# Nanobody edits at the surface of a Bacillales NUDIX protein

The nanobody covers a patch of a NUDIX domain-containing protein from Bacillales where a short helical stretch lies beside strands and loops. The patch offers tyrosines and a valine for packing, together with charged side chains and accessible backbone groups.

Target sequence: MNKTIYVDWGGHNIKLTWLPSFFITDSQKVTSVHGYCFHEGKILLSYIKDRGYNFPGGHVEKGETPEQAFIREALEEGYVTGEICYLGAIEVSHEENPHFDPDGKYPVIGYQAFYRMDVTECRPFLREYEASTRIWVEPKEIPYVMDDHELALSVLKEALKKTDPLKSATVAKKSF

Starting nanobody sequence: EVQLVESGGGLVQAGGSLRLSCVASGITIRGNKMAWYRQPPGNERDWVATIKDDKIGDADSVKGRFTVSRDNAKNTLYLQMNSLEPEDTATYYCWDFKHKIWGQGTLVTVSS

The predicted pose of the binder on its target:
């Protein structure tokens, strides 16, 4: 069952819907990428001033695939690299947003793509980008540490289904 | 001015207790999601405990030994620390999720 919430982003009432395993046919509608990076059973969160601790993520840049964008964001914000698998998308709908600017940078319907990374290299945290600290937390600690909306927990539930090495779509295919 | 000010840190022997306070000014903390973090010397900051309304979560490393609470009348968040161990040595910070602010920290040193 898909979960829907409303959030207030900058005074705008925005409808979010978690769509696990949703195939995004138009990659240009993917506005941002995010994900949970696992290393030794713990999850990476990075601190950014005025945002708190959260998972890595950001906008897809021109010329990037969503996957390339997430790999870049994980390296920039968390100093990690690894193997990724797709979890699904959060649909961001402005259809009920009375302040939506149709000439702005966002589509009326856009997607945030979500990934799981299984970290293979954790580099020294050099603070070259916006994130000032990095922490590693147990999955059960996420509701108490992370500063995000409740759909992030629905995404986490999907990410945890991949924790078994044999159940990872990427790892399982390569292992057999 | 919006501030969080921690106090109550100090030197204590292993097995001892301390109570930390985080006094908020310029904001009201009633009902806010708030947390304690700690930063051991030369290490990254770690999460300790969070309170939101009546719900409490705490890190496994402090479970059963530390208790987070708040006094809305005094606009103060507390951390009661019992059965202290040398690995609890750190600077302790309080965090308000709503206003996204830290206190300046209070140092706790636990000697063996």
């Amino acid at each position: 069952m898909n979960k829907t919430i409303y959030v207030d982003w900058g005074g705008h009432n925005i409808k979010l819907t978690w769509l696990p395993s949703f195939f995004i046919t138009d990659s240009q509608k993917v506005t941002s990428v995010h994900g949970y990076c696992f290393h030794e059973g713990k999850i990476l969160l990075s601190y950014i001033k005025d945002r708190g601790y959260n998972f890595p993520g950001g906008h897809v840049e021109k010329g990037e695939t969503p996957e390339q964008a997430f790999i870049r964001e994980a390296l920039e914000e968390g100093y990690v690299t690894g193997e990724i698998c797709y979890l699904g998308a959060i649909e961001v709908s402005h259809e009920e947003n009375p302040h939506f600017d149709p000439d702005g940078k966002y589509p009326v319907i856009g997607y945030q793509a979500f990934y799981r990374m299984d970290v293979t290299e954790c580099r020294p945290f050099l603070r070259e980008y916006e994130a000032s600290t990095r922490i590693w937390v147990e999955p059960k600690e996420i509701p108490y540490v992370m500063d995000d909306h409740e759909l992030a927990l629905s995404v986490l539930k999907e990410a945890l289904k991949k924790t078994d090495p044999l159940k990872s779509a990427t790892v399982a295919k390569k292992s057999f | 001015e919006v501030q969080l000010v921690e106090s109550g840190g100090g030197l204590v022997q292993a097995g001892g207790s301390l109570r930390l306070s985080c006094v908020a000014s310029g904001i009201t903390i009633r009902g806010n999601k708030m947390a304690w973090y700690r930063q051991p010397p030369g290490n990254e900051r770690d999460w300790v405990a969070t309170i939101k309304d009546d719900k409490i979560g705490d890190a496994d490393s402090v479970k059963g030994r530390f208790t987070v609470s708040r006094d809305n009348a005094k606009n103060t968040l507390y951390l009661q620390m019992n059965s202290l161990e040398p690995e609890d040595t750190a600077t302790y910070y309080c965090w308000d999720f709503k206003h996204k602010i830290w206190g300046q920290g209070t140092l706790v040193t636990v000697s063996s």

All structures and changes in binding described here are computed, and none is measured. Residues are numbered sequentially along each chain, without an antibody numbering scheme. Each step edits the baseline, the best design so far, and is compared with it.

In the starting model, the binder's framework supplies much of the interface alongside its complementarity-determining regions (CDRs). Framework W47 lies against target E141, Y144 and V145, and D60 forms a salt bridge with target K140. Framework Y37 and W102 meet target Y53, and W102 also packs against and hydrogen-bonds to target Y47.

## 1. I56N+G57D

Binder I56 and G57, in CDR2, each graze target Y144 and are replaced by polar residues. Predicted affinity falls sharply, and the baseline stands. The variant has no reliable pose, so contacts cannot explain the loss. One possibility is that these positions help shape the loop.

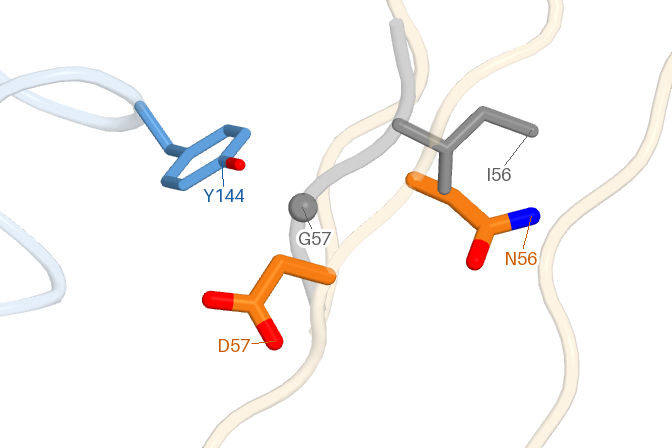
Binder edits I56N+G57D near target Y144, with old side chains in gray, new ones in orange and target residues in blue. In every panel, a dashed line is a polar contact in that particular model; the text counts only contacts that most of the models share.

## 2. I56Y+F97Y

Tyrosine replaces both binder I56, at the edge of target Y144, and CDR3 residue F97, which rests against target V145 and D147. The pair is predicted to be strongly deleterious and is dropped. No dependable complex emerges. Extra bulk at 56 or the added hydroxyl at 97 could be responsible.

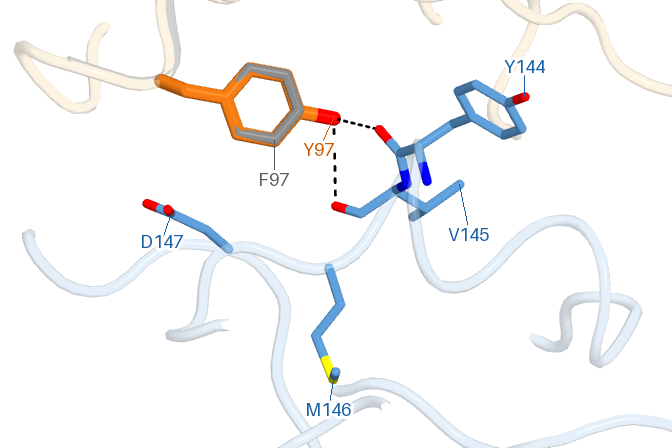
Binder edit F97Y with target Y144, V145, M146 and D147.

## 3. I56P+K100G

This step changes binder I56, in slight contact with target Y144, and CDR3 residue K100, which lies along target D50 and R51 and pairs with D147. The variant comes out far behind in the prediction and is discarded. Its placement is uncertain. Proline restricts the backbone, while glycine loosens it and removes the charged side chain, so either loop may be disturbed.

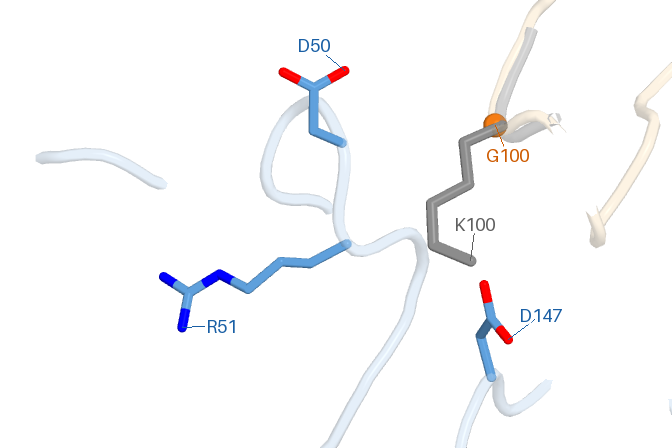
Binder edit K100G, laid onto the baseline pose, with target D50, R51 and D147.

## 4. T50V+F97Y

Binder T50, in CDR2, contacts target Y144 and hydrogen-bonds to its backbone, while F97 covers target V145 and D147. With both edited, the design is far inferior by the computed score and is not kept. It cannot be placed with confidence. Valine resembles threonine in size but lacks its hydroxyl, making a lost hydrogen bond a plausible cause, although F97Y may contribute.

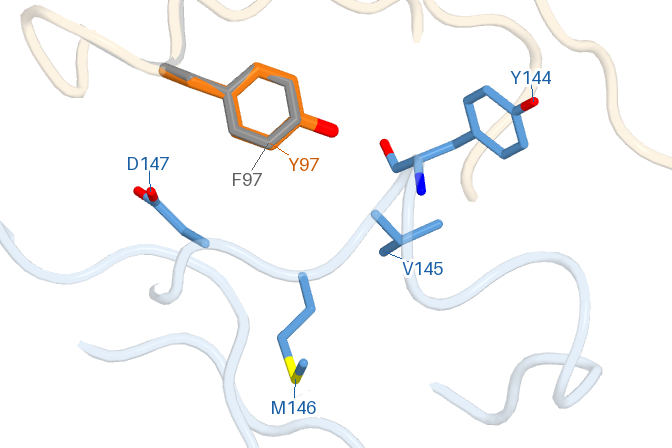
Binder edit F97Y, superposed on the baseline pose, beside target Y144, V145, M146 and D147.

## 5. K33L+K100R

Binder K33, in CDR1, touches target Y144 and hydrogen-bonds to the backbone of P143 and M146. Binder K100 meets target D50 and R51 and forms a salt bridge with D147. Predicted affinity falls when both are replaced, leaving the baseline unchanged.

The nanobody adopts a different pose, with L33 against target Y144 and V145 and R100 against target Y47. The new packing may not compensate for the lost polar contacts, but the shift obscures each edit's role.

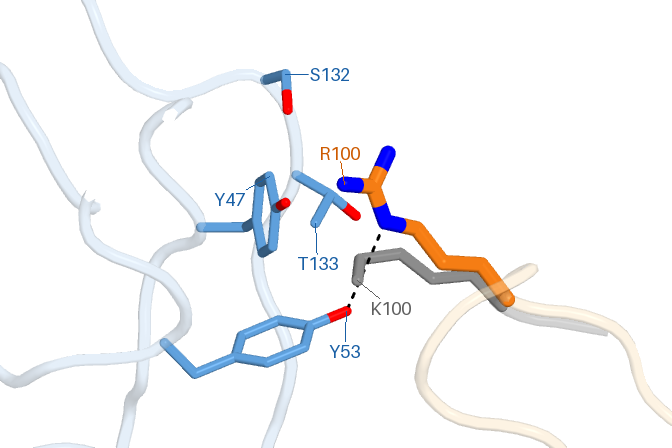
Binder edit K100R, with the old binder laid onto the new pose, among target Y47, Y53, S132 and T133.

## 6. K33M+F97N

Methionine replaces binder K33, which contacts target Y144 and the backbone of P143 and M146. Asparagine replaces binder F97, whose ring lies against target V145 and D147. The combination is predicted to be beneficial, and both edits enter the baseline.

M33 loses the backbone hydrogen bonds but packs against target Y144, V145 and D147, whereas N97 only brushes D147. A flexible, uncharged chain may suit the tyrosine and valine surface and cost less to bury than lysine, though neither edit is tested alone. In this model, target D147 forms its salt bridge with binder K52 instead of K100.

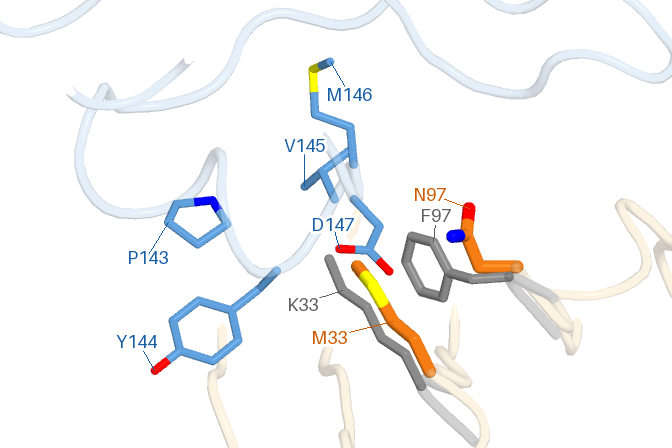
Binder edits K33M+F97N along target P143 to D147.

## 7. K52I+N97L

Both edited binder residues face target D147: K52, in CDR2, through its salt bridge, and N97 through a marginal contact. Predicted affinity drops steeply, so the step 6 baseline remains. No trustworthy pose is obtained. Two aliphatic replacements may leave the target carboxylate short of polar partners.

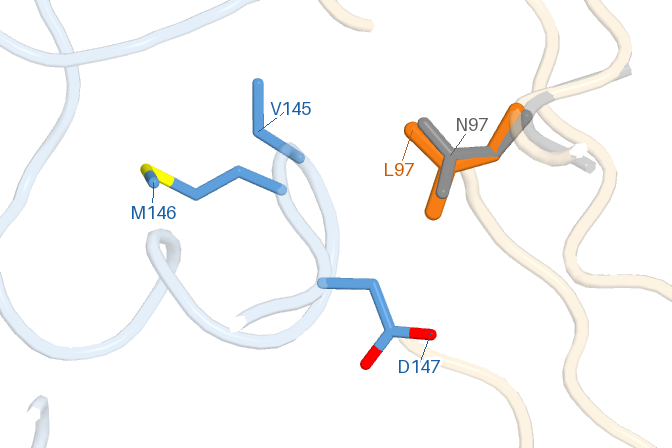
Binder edit N97L, overlaid on the baseline pose, with target V145, M146 and D147.

## 8. K52S+G57A

Serine replaces binder K52, the partner of target D147, and alanine adds a methyl group at binder G57, which skims target Y144. The prediction puts this variant far behind, and it is set aside. Its binding mode is unresolved. Serine may be too short to take over from lysine, or position 57 may need glycine's backbone freedom.

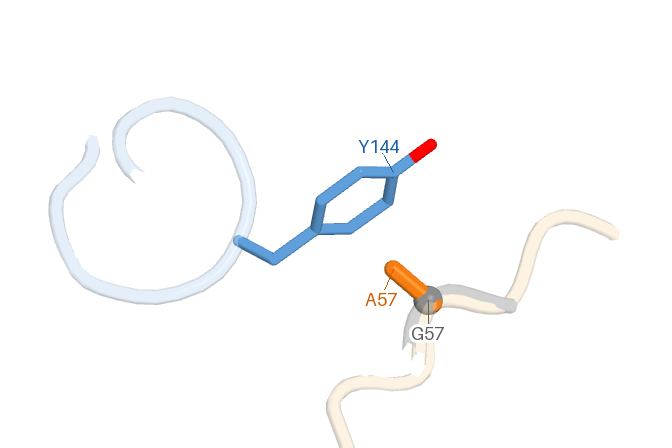
Binder edit G57A, laid onto the baseline pose, near target Y144.

## 9. I56Y+N97K

Binder I56 and N97 make only light contact, with target Y144 and D147 respectively, and both receive larger side chains. The predicted effect is strongly deleterious, and neither edit is retained. Although lysine could in principle pair with D147, there is no reliable pose to support this. I56Y also appears in step 2, which casts suspicion on it without isolating it.

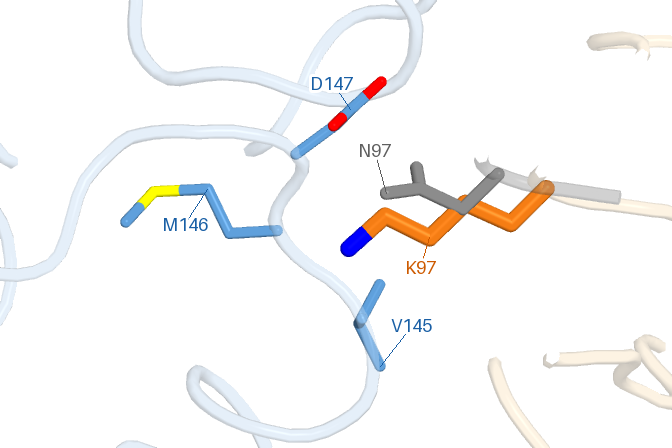
Binder edit N97K beside target V145, M146 and D147.

## 10. A59Q+K100R

Binder A59, in CDR2, just reaches target E141, and binder K100 lies against target D50 and R51. Editing them gives a design far inferior by the computed score, and the baseline holds.

Q59 still only grazes E141, while R100 keeps the packing and adds a hydrogen bond to the backbone of R51. These contacts do not explain the loss. K100R is shared with step 5, so arginine may be poorly tolerated here.

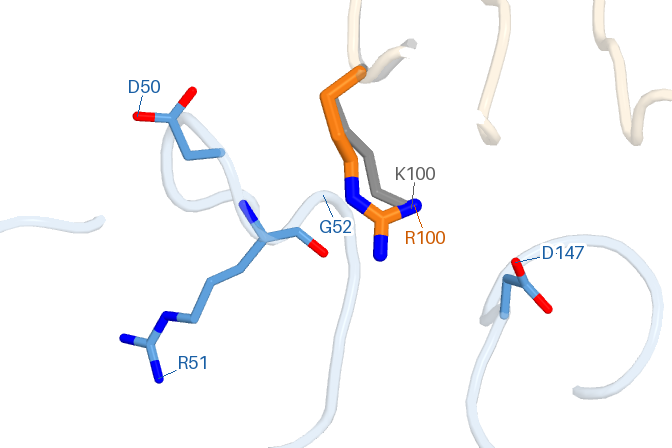
Binder edit K100R with target D50, R51, G52 and D147.

## 11. I56S+W95S

Serine replaces binder I56, on the fringe of target Y144, and CDR3 residue W95, which sits against target Y47 and G52. Predicted affinity falls a long way, and the variant is dropped. No convincing complex forms in the model. A broad indole can cover a tyrosine and the backbone of a glycine, so its removal probably leaves a gap, though I56S may add to the loss.

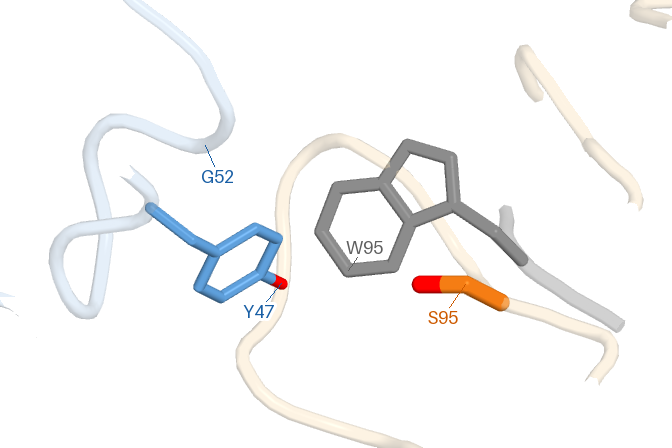
Binder edit W95S next to target Y47 and G52.

## 12. M33K+G57V

Binder M33, packed against target Y144, V145 and D147, returns to lysine, and binder G57, scarcely touching Y144, becomes valine. The pair comes out far behind in the prediction and is not carried forward. Its pose is uncertain. Lysine is accommodated in the starting design, so a branched side chain at 57 is suspect, but the reversion may also undo part of the step 6 gain.

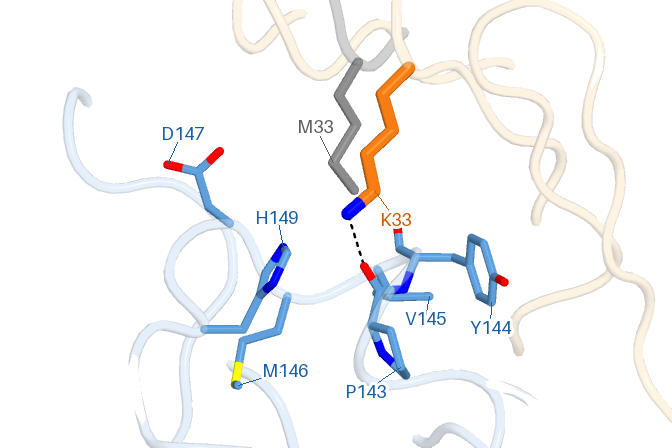
Binder edit M33K with target P143 to D147 and H149.

## 13. K52E+N97S

This step reverses the charge of binder K52, which pairs with target D147, and shortens binder N97, which brushes the same aspartate. It is predicted to be highly deleterious, and the baseline is unchanged. The model yields no dependable contacts. Repulsion between E52 and D147 is a reasonable inference, with the share of N97S unknown.

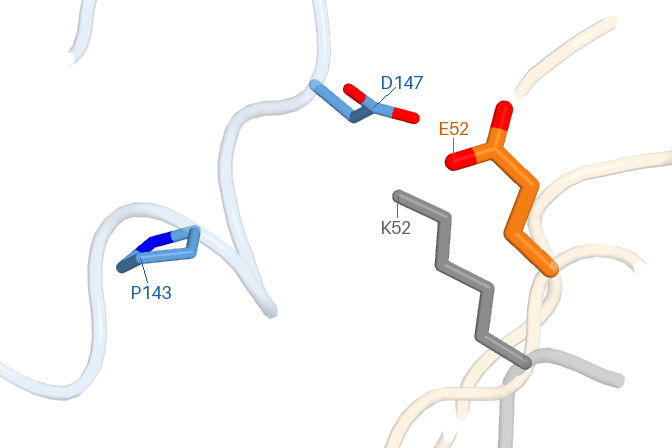
Binder edit K52E near target P143 and D147.

## 14. A59R+N97F

Arginine replaces binder A59, in slight contact with target E141, and binder N97, at the edge of target D147, reverts to phenylalanine. Predicted affinity rises, and this variant, which keeps M33, becomes the baseline.

R59 forms a salt bridge with target E141 and a hydrogen bond to the backbone of target W136. F97 again packs against target V145 and D147. Elsewhere, binder K52 gains a hydrogen bond to the backbone of target P143, and binder M33 loses contact with V145. Arginine offers reach and charge that alanine and glutamine lack, which may explain part of the gain, but the restored ring could also contribute.

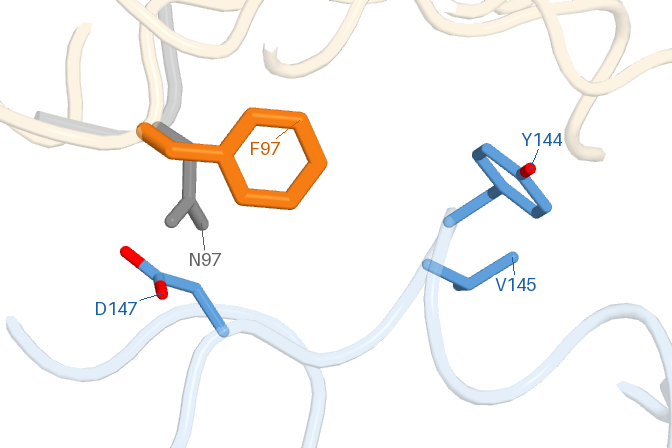
Binder edit N97F with target Y144, V145 and D147.

## 15. T50Q+K52P

Binder T50 and K52 both lie against target Y144, and they hydrogen-bond to the backbone of Y144 and P143 respectively. Their replacement is far inferior by the computed score, so the step 14 baseline stays. The variant cannot be positioned reliably. Glutamine may be too long to reproduce threonine's bond, while proline removes the lysine's donor group and may distort CDR2.

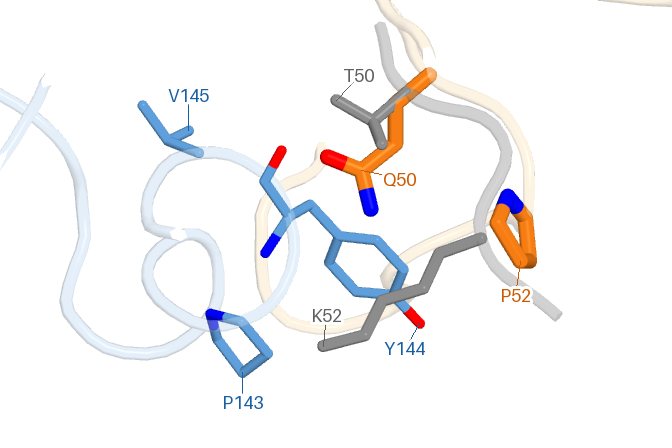
Binder edits T50Q+K52P, superposed on the baseline pose, with target P143, Y144 and V145.

## The resulting design and the target's preferences

The best design is that of step 14, which differs from the start by K33M+A59R. It comes out far ahead of the starting nanobody in the prediction, and its interface is modelled with confidence.

Final nanobody sequence: EVQLVESGGGLVQAGGSLRLSCVASGITIRGNMMAWYRQPPGNERDWVATIKDDKIGDRDSVKGRFTVSRDNAKNTLYLQMNSLEPEDTATYYCWDFKHKIWGQGTLVTVSS

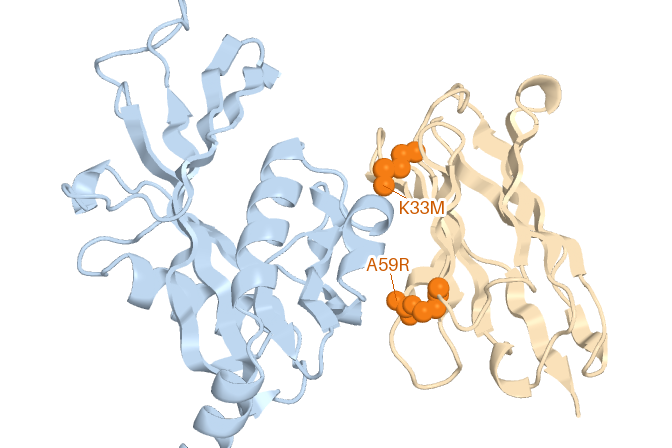
The whole final complex, with the target in pale blue, the binder in pale orange and the side chains that differ from the start as orange spheres.

The predictions favor aromatic and nonpolar cover over two areas. Binder Y37, W95 and W102 cover the target strand residues Y47, G52 and Y53. Binder W47, a flexible M33 and F97 cover the region around target Y144, V145 and D147, although asparagine at 97 is also tolerated alongside M33.

Around this packing, they favor complementary charges and bonds to the target backbone. Binder R59 and D60 pair with target E141 and K140, a short hydroxyl-bearing T50 and a long basic K52 reach the backbone of target Y144 and P143, and binder K100 lies along target D50 and R51.

The predictions disfavor variants that replace binder T50 or K52, shrink W95, or put tyrosine at 97 or arginine or glycine at 100. They also disfavor every variant that alters I56 or G57, despite the faint contacts of those residues. Because all edits come in pairs, these preferences are inferences about single positions.